Target: CSON011531 protein from Culicoides (the sequence may be a single domain of it): MSFKPDVHELVLAKTVDLVLERIETSCNADPNYQLTSRDLLELHSLLGVVTFRALEILDSSVIRYYTCENRAPIIWVEGIQNKPYLFYAGCNNCPCPSFKFNVKQHKTQFTCKHNLASRVAIALKKELIIEVSLPEYKKFLLQIEQSAEET

Starting design, a 94-residue minibinder and the initial running best: DEELLEKIKKYIKILEGMVDIEEKYEGMSTDELEEIYIQLKGISKIIKIMLNELKDIDSEEAKELKRKLKELLKTNKEKIKEVKEILEEREEEQ

Backbone model:
């Protein structure tokens, strides 16, 4: 893994977006769409082994997508020892140790397996969408804020 | 489809570069081996998807690509078995 400047991060982020948008468009056109060899090789060329780690999450657990009215949706991904990781949908962020150390601190990864798994799940329409009450949503917000303070 | 066959040929060259590398796994850290294990399993998944993409194409070119993919899969599975055995041995020692 090589260190890269800010311009390369912007190009990488855009390219990942384009791949995921193509997957989403394909899935919208064909409800039986499954990831192809092209999809996997393109994601792997951009993100390395994190791609395969994300696929393992998709194979073993269901990613939850919590909605509340017009508020920012919250992603729930199963973590270690049944501890969930919560983060806002559409943001490249996660409270897991890999995101803290490999993405933020060392900048050796663009994203973590949890965030990538959520984006792939959404592109494939495999997330479980759950509308929650405002009090439940606020409990999730407190969990997100607590995780950010601990990191 | 002629376009699909050309894509698969290019992908096989990429996979050959990833699979044909000789590794001395015994000298690697457990963390490095765990990453390699995930990578090898992902390679097997891609090969199986390619075989499925080719399953109904019976041209001589497709048969040759299927043969290459099956050979790569066999080699990759042998590497998976080797890495898995080392990781299991190290786990038992703890």
């Amino acid at each position: 893994m090589s260190f890269k400047p800010d311009v390369h991060e912007l190009v990488l982020a855009k390219t990942v977006d384009l791949v995921l948008e193509r997957i989403e468009t394909s899935c919208n056109a064909d409800p039986n769409y499954q990831l192809t060899s092209r999809d996997l090789l393109e994601l792997h060329s951009l993100l390395g082994v994190v791609t395969f780690r994300a696929l393992e999450i998709l194979d073993s657990s269901v990613i939850r997508y919590y909605t509340c009215e017009n508020r920012a949706p919250i992603i729930w991904v199963e973590g270690i020892q049944n501890k969930p990781y919560l983060f806002y949908a559409g943001c490249n962020n996660c409270p897991c140790p890999s995101f803290k150390f490999n993405v933020k601190q060392h900048k050796t990864q663009f994203t973590c397996k949890h965030n990538l798994a959520s984006r792939v799940a959404i592109a494939l329409k495999k997330e479980l969408i759950i509308e929650v009450s405002l009090p439940e949503y606020k409990k999730f917000l407190l969990q997100i804020e607590q995780s950010a303070e601990e990191t | 489809d002629e376009e699909l066959l050309e894509k698969i040929k290019k992908y096989i060259k990429i996979l050959e570069g990833m699979v044909d590398i000789e590794e001395k796994y015994e000298g690697m850290s457990t963390d490095e081996l765990e990453e390699i294990y995930i990578q090898l399993k992902g390679i097997s998944k891609i090969i199986k998807i390619m075989l499925n993409e080719l399953k109904d194409i019976d041209s001589e070119e497709a048969k040759e690509l299927k043969r290459k993919l099956k050979e790569l899969l066999k080699t990759n599975k042998e590497k998976i078995k080797e890495v898995k055995e080392i990781l299991e041995e190290r786990e038992e020692e703890q």

All structures and binding outcomes here are computed, not measured: each mutation's effect is judged by how a structure prediction model scores the resulting interface.

## Variant 1: Ile49Gln

Ile49 lies on the binder's second helix, where its greasy side chain packs against the target's Thr36 and Ser37. The mutation Ile49Gln replaces it with a side chain of similar length that ends in a polar amide.

Predicted binding is greatly reduced, and the running best keeps Ile49. Gln49 still rests on the target's Thr36 and Ser37, but the binder's Gln39, elsewhere on the same helix, loses its packing on the target's Phe52. A likely reason is that a polar amide is a poor substitute for a hydrophobic side chain in this spot.

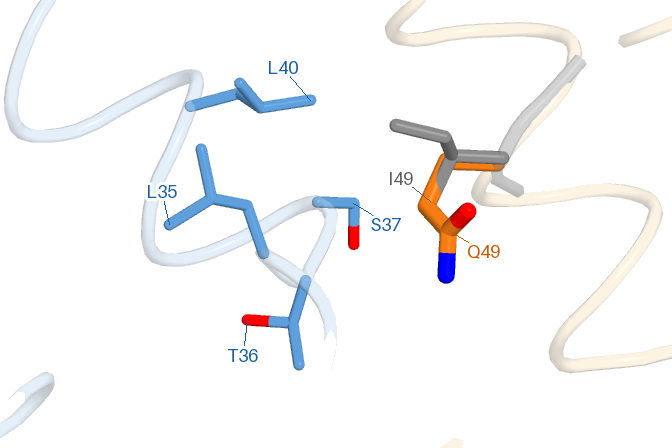
Close-up of Ile49Gln, with the old side chain in gray, the new one in orange and the target's Leu35, Thr36, Ser37 and Leu40 in blue. Here and below, any dashes link polar atoms that lie close in one sampled model; the text goes by what most predictions agree on, which may be fewer bonds.

## Variant 2: Leu15Ile

Leu15 is on the binder's first helix and makes only slight contact with the target's Leu41. Leu15Ile keeps the side chain hydrophobic and the same size, changing only where it branches.

The variant is predicted to bind far more weakly, so Leu15 stays. The model no longer settles on a placement it trusts, which leaves no reliable new contacts to describe. The slight contact of the old residue does not explain so large a drop.

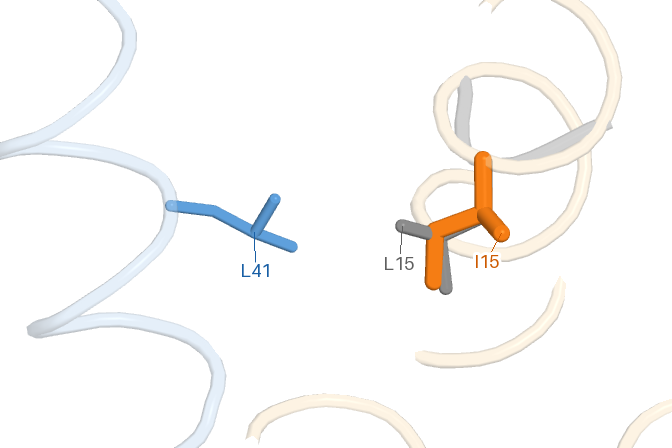
Close-up of Leu15Ile, the variant laid onto the earlier design's pose, with the target's Leu41.

## Variant 3: Gly42Val

Gly42 sits on the second helix and grazes the target's Phe52. With no side chain, it takes up almost no room. Gly42Val adds a branched hydrophobic group there.

Predicted affinity is much lower, and the mutation is not carried forward. The binder's position on the target becomes uncertain in the model. Perhaps the added bulk crowds a place where the helix runs close to the target.

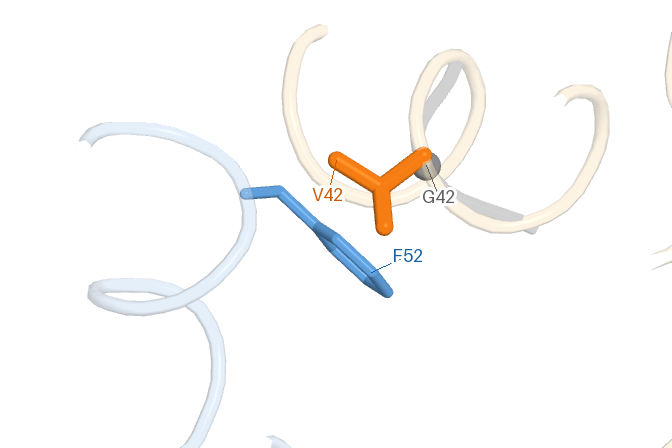
Close-up of Gly42Val, the variant laid onto the earlier design's pose, with the target's Phe52.

## Variant 4: Glu53Leu

Glu53, on the second helix, uses its side chain to hydrogen-bond with the target's Ser37, at both the backbone and the side chain of that residue. Glu53Leu swaps the charged group for a hydrophobic one of roughly similar size.

This variant ranks far lower than the running best, which retains Glu53. No dependable arrangement of the interface emerges. Leucine's side chain cannot form hydrogen bonds, so the loss of those to Ser37 probably matters.

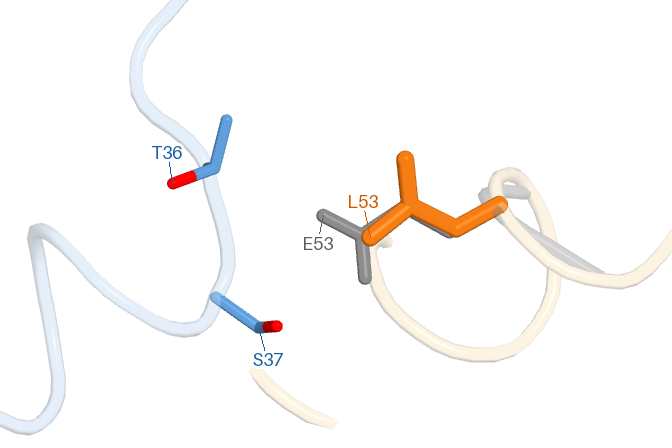
Close-up of Glu53Leu, the variant laid onto the earlier design's pose, with the target's Thr36 and Ser37.

## Variant 5: Ile38Thr

Ile38 is on the second helix and packs against three target residues: Val49, Phe52 and Arg53. Ile38Thr installs a smaller side chain that carries a hydroxyl group.

The mutation is expected to hurt binding badly, and Ile38 remains in the running best. The predicted complex loses its definition, so Thr38 cannot be assigned contacts. The likely cost is hydrophobic surface, since threonine offers less of it to the target's Val49 and Phe52.

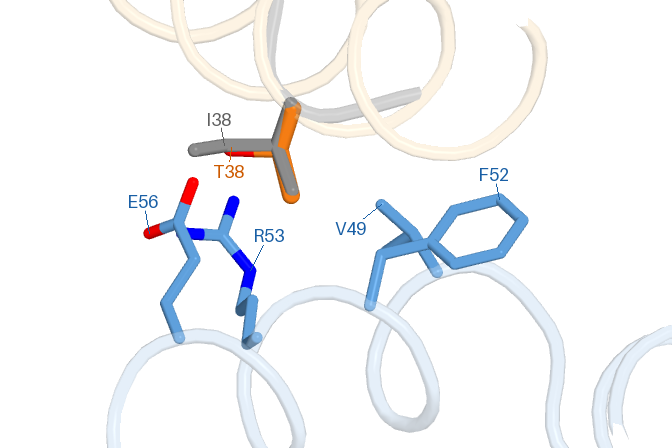
Close-up of Ile38Thr, the variant laid onto the earlier design's pose, with the target's Val49, Phe52, Arg53 and Glu56.

## Variant 6: Tyr11Ala, Leu15Phe and Glu35Trp

Three mutations come together. On the first helix, Tyr11 packs on the target's Arg38 and Leu41, and Leu15 lightly touches Leu41. On the second helix, Glu35 packs on the target's Val49. Tyr11Ala removes most of a large side chain, Leu15Phe adds an aromatic ring, and Glu35Trp trades a negative charge for a bulky aromatic.

Together they leave predicted binding strongly reduced, and none is kept. The model offers no trustworthy placement for any of the three new residues. Losing the packing of Tyr11 may contribute, but this combination cannot show which mutation does the damage.

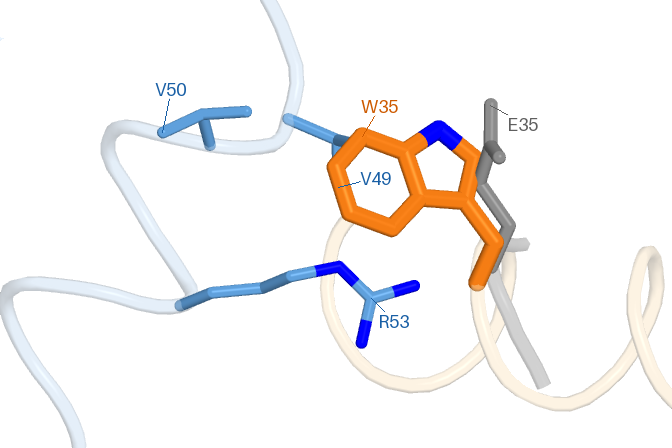
Close-up of Glu35Trp, the variant laid onto the earlier design's pose, with the target's Val49, Val50 and Arg53.

## Variant 7: Glu53Asp

Position 53 changes again, with Glu53 still hydrogen-bonded to the backbone and side chain of the target's Ser37. Glu53Asp preserves the negative charge but shortens the side chain by one carbon.

Predicted affinity falls steeply here too, and the running best is unchanged. The interface is again left without a confident arrangement. Charge alone appears not to be enough; the shorter aspartate may simply fail to reach Ser37.

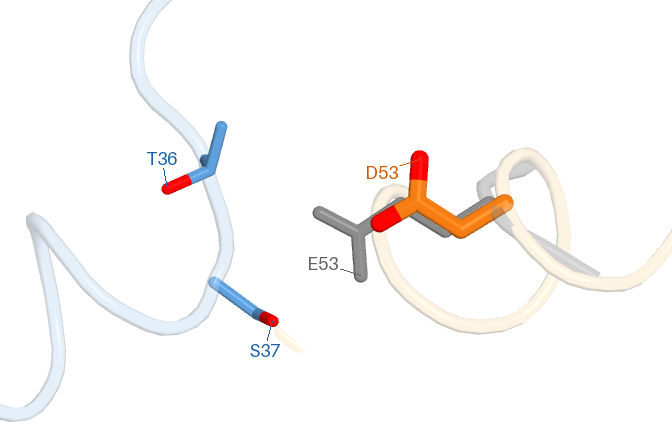
Close-up of Glu53Asp, the variant laid onto the earlier design's pose, with the target's Thr36 and Ser37.

## Variant 8: Glu35Tyr, Gly42Leu and Ile46Leu

All three mutations fall on the second helix. Glu35 packs on the target's Val49, Gly42 skims Phe52, and Ile46 packs on Leu40, Leu41 and Phe52. Glu35Tyr replaces charge with an aromatic ring, Gly42Leu adds a sizeable hydrophobic side chain, and Ile46Leu alters only the shape of one.

The combination is predicted to bind much more weakly, and the running best stays as it is. None of the new side chains has a contact that can be relied on. Extra bulk at position 42 is a plausible contributor, in line with Gly42Val, though the three effects cannot be separated.

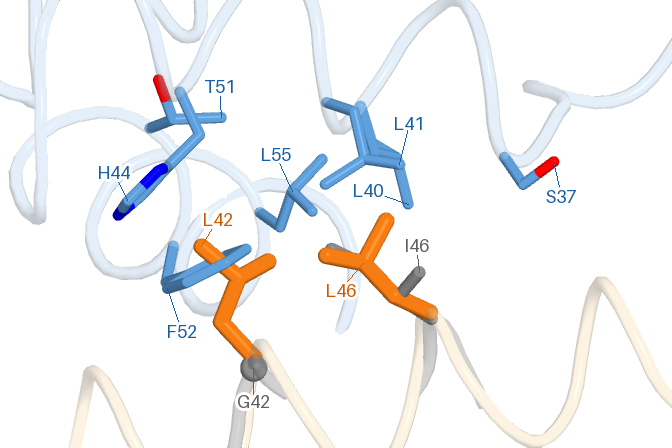
Close-up of Ile46Leu and Gly42Leu, the variant laid onto the earlier design's pose, with the target's Ser37, Leu40, Leu41, His44, Thr51, Phe52 and Leu55.

## Variant 9: Tyr11Leu, Gln39Gly and Ile43Met

This variant combines one mutation on the first helix with two on the second. Tyr11 packs on the target's Arg38 and Leu41. Gln39 hydrogen-bonds to His44 and packs on both His44 and Phe52, while Ile43 only brushes Phe52. Tyr11Leu gives a smaller, fully hydrophobic side chain, Gln39Gly removes a side chain, and Ile43Met brings in a longer, flexible one.

Predicted binding is improved, and all three mutations enter the running best. The binder shifts on the target. Leu11 now packs on the target's Ser37, Leu40 and Leu41, Met43 packs on Phe52, and Gly39 makes only light contact with Phe52 and Arg53. The binder's Lys10 and Ile14 gain packing on Leu41 and His44. Lys7, formerly a like charge near Arg38, now packs against it, while Glu35 and Ile38 let go of Val49. More hydrophobic contact probably helps, but the credit belongs to the set, not to any one mutation.

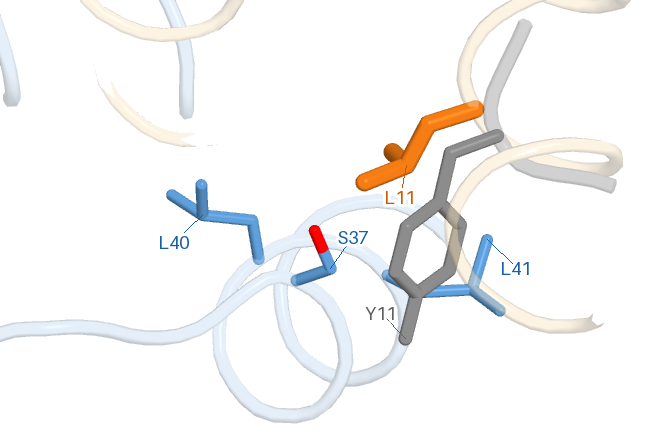
Close-up of Tyr11Leu, the old binder laid onto the new pose, with the target's Ser37, Leu40 and Leu41.

## Variant 10: Met18Glu

In the shifted pose, Met18 on the first helix packs against the target's Phe52. Met18Glu replaces a flexible hydrophobic side chain with a negatively charged one.

The variant ranks higher, and Glu18 joins the running best. The new residue still packs on Phe52, with no other change in contacts. The contacts therefore do not explain the predicted gain, although they do show that this position tolerates a charged side chain.

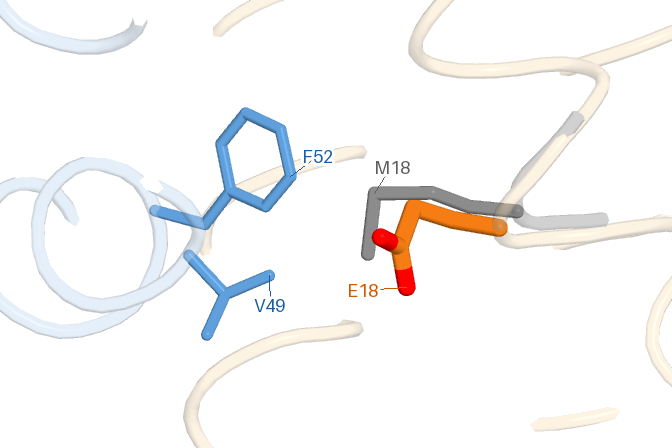
Close-up of Met18Glu, with the target's Val49 and Phe52.

## Variant 11: Ile14Met

Ile14, on the first helix, packs on the target's His44. Ile14Met stays hydrophobic but is longer and more flexible.

Predicted binding is sharply reduced, and Ile14 is retained. Met14 keeps the contact with His44 and even adds one with Leu41. On contacts alone the variant looks no poorer, so the cause of the drop stays open.

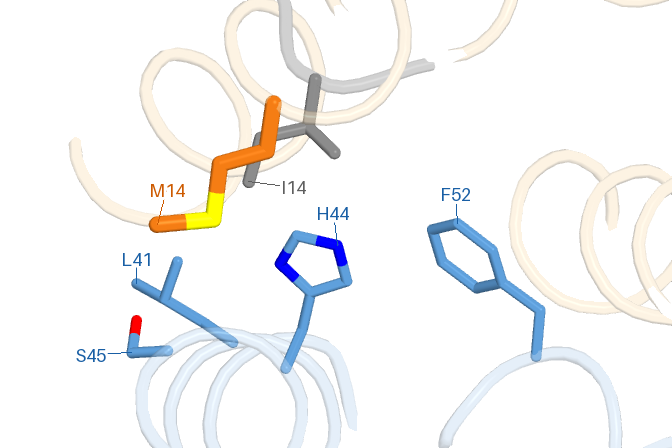
Close-up of Ile14Met, with the target's Leu41, His44, Ser45 and Phe52.

## Variant 12: Glu35Trp

Glu35 now packs on the target's Arg53 and forms salt bridges with Arg53 and Lys113. Glu35Trp, tried here on its own, puts a large, uncharged aromatic in its place.

It is expected to hurt binding severely, and Glu35 stays. Trp35 packs on Arg53, and its backbone hydrogen-bonds to that residue, but both salt bridges vanish. The binder's Glu18 also loses its packing on Phe52. Giving up a negative charge that faces two positive target residues is the likely problem.

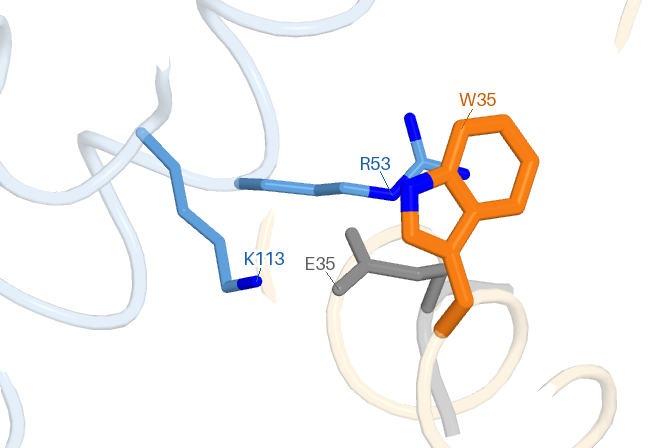
Close-up of Glu35Trp, with the target's Arg53 and Lys113.

## Variant 13: Asn52Leu

Asn52 is on the second helix and has no steady contact with the target. Asn52Leu exchanges a polar side chain for a hydrophobic one of similar size.

Predicted affinity is about the same, and the running best keeps Asn52. Leu52 finds no steady target contact either, which fits the flat result: hydrophobic character seems to add little where it meets nothing.

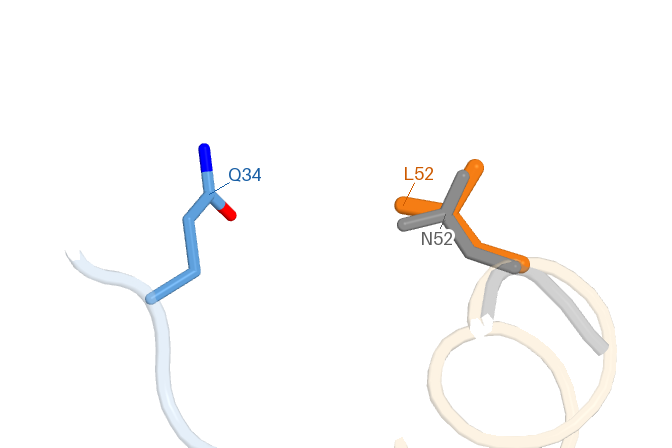
Close-up of Asn52Leu, with the target's Gln34.

## Variant 14: Ile46Ala

Ile46, on the second helix, packs on the target's Leu40, Phe52 and Leu55 in the current pose. Ile46Ala cuts the side chain down to a single methyl group.

The mutation is predicted to tighten binding, and Ala46 enters the running best. Ala46 itself touches only Phe52, but the binder's Ile14 gains packing on Phe52 and Ile49 gains packing on Leu55, while Glu18 loses its contact with Phe52. The smaller residue may make room for its hydrophobic neighbours to pack more closely.

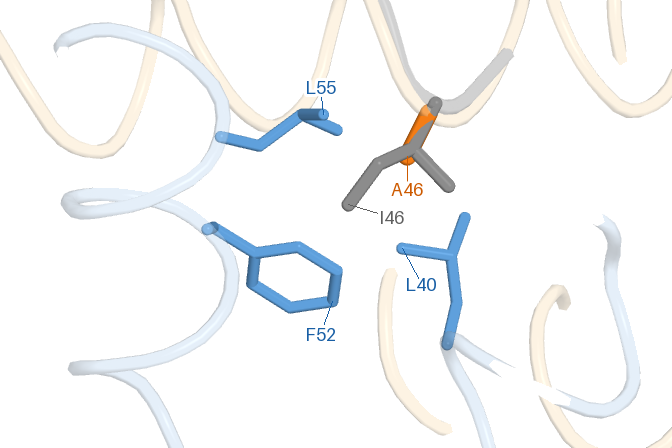
Close-up of Ile46Ala, with the target's Leu40, Phe52 and Leu55.

## Variant 15: Glu35Phe

Glu35 still packs on the target's Arg53 and holds its salt bridges with Arg53 and Lys113. Glu35Phe tests an aromatic side chain smaller than tryptophan.

Predicted binding is reduced, and Glu35 remains. Phe35 packs on Arg53 but forms no salt bridge, and the binder's Glu34 and Ile38 both lose packing on the target's Ile80. As with Glu35Trp, the missing negative charge is the probable cause.

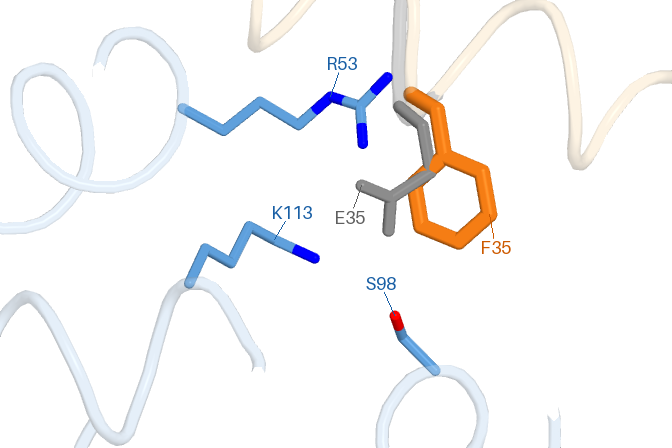
Close-up of Glu35Phe, with the target's Arg53, Ser98 and Lys113.

## The overall best

The best design is the one reached with Ile46Ala. It carries Tyr11Leu, Met18Glu, Gln39Gly, Ile43Met and Ile46Ala, and its predicted binding is far better than that of the starting design.

Final design: DEELLEKIKKLIKILEGEVDIEEKYEGMSTDELEEIYIGLKGMSKAIKIMLNELKDIDSEEAKELKRKLKELLKTNKEKIKEVKEILEEREEEQ

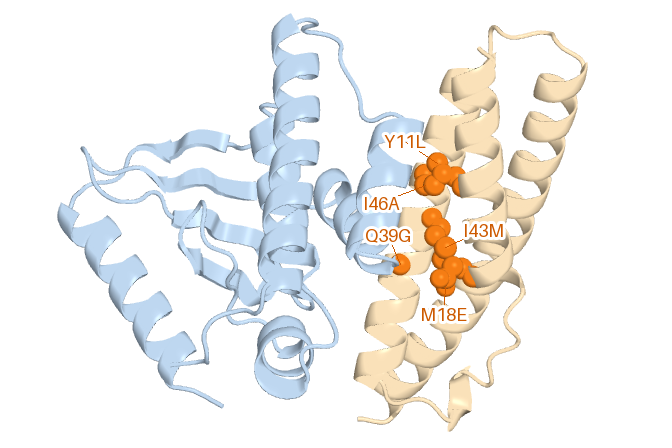
The whole final complex, with the target in pale blue, the binder in pale orange and the side chains that differ from the start shown as orange spheres.

## What this target wants from a binder

The predictions favor a hydrophobic face built from both binder helices. It lies against the target's Leu40, Leu41, Phe52 and Leu55, with Leu11, Ile14, Leu15, Met43, Ala46 and Ile49 contributing. These positions call for greasy side chains, but shape matters as well: Leu15Ile and Ile14Met both stay hydrophobic and still score far worse. Ile49 is best left hydrophobic rather than made polar, and Ile38, which ends up against Arg53, Glu56, Ile80 and Lys113, does not tolerate threonine.

Size needs restraint on the second helix. Valine at Gly42 is strongly disfavored, and alanine at position 46 outranks isoleucine. Leucine at either position appears only in a failed combination, so its own effect is unknown. The gain from Leu11, Gly39 and Met43 is likewise a joint one.

Charge belongs where the target can answer it. A glutamate at position 35 pairs with the target's Arg53 and Lys113, and both aromatics tried there alone are predicted to weaken binding. Glu53 reaches Ser37 with hydrogen bonds that neither leucine nor aspartate appears to replace, so this position seems to need both the polar group and the length. Lys41 and Lys45, never varied here, form salt bridges with the target's acidic Glu56 and, for Lys45, Asp59 as well, which makes them sensible to keep.

The things to avoid, then, are bulk at Gly42, lost charge at Glu35, and any shortening or loss of polarity at Glu53. Hydrophobic additions that meet no target surface, as at position 52, are expected to bring little.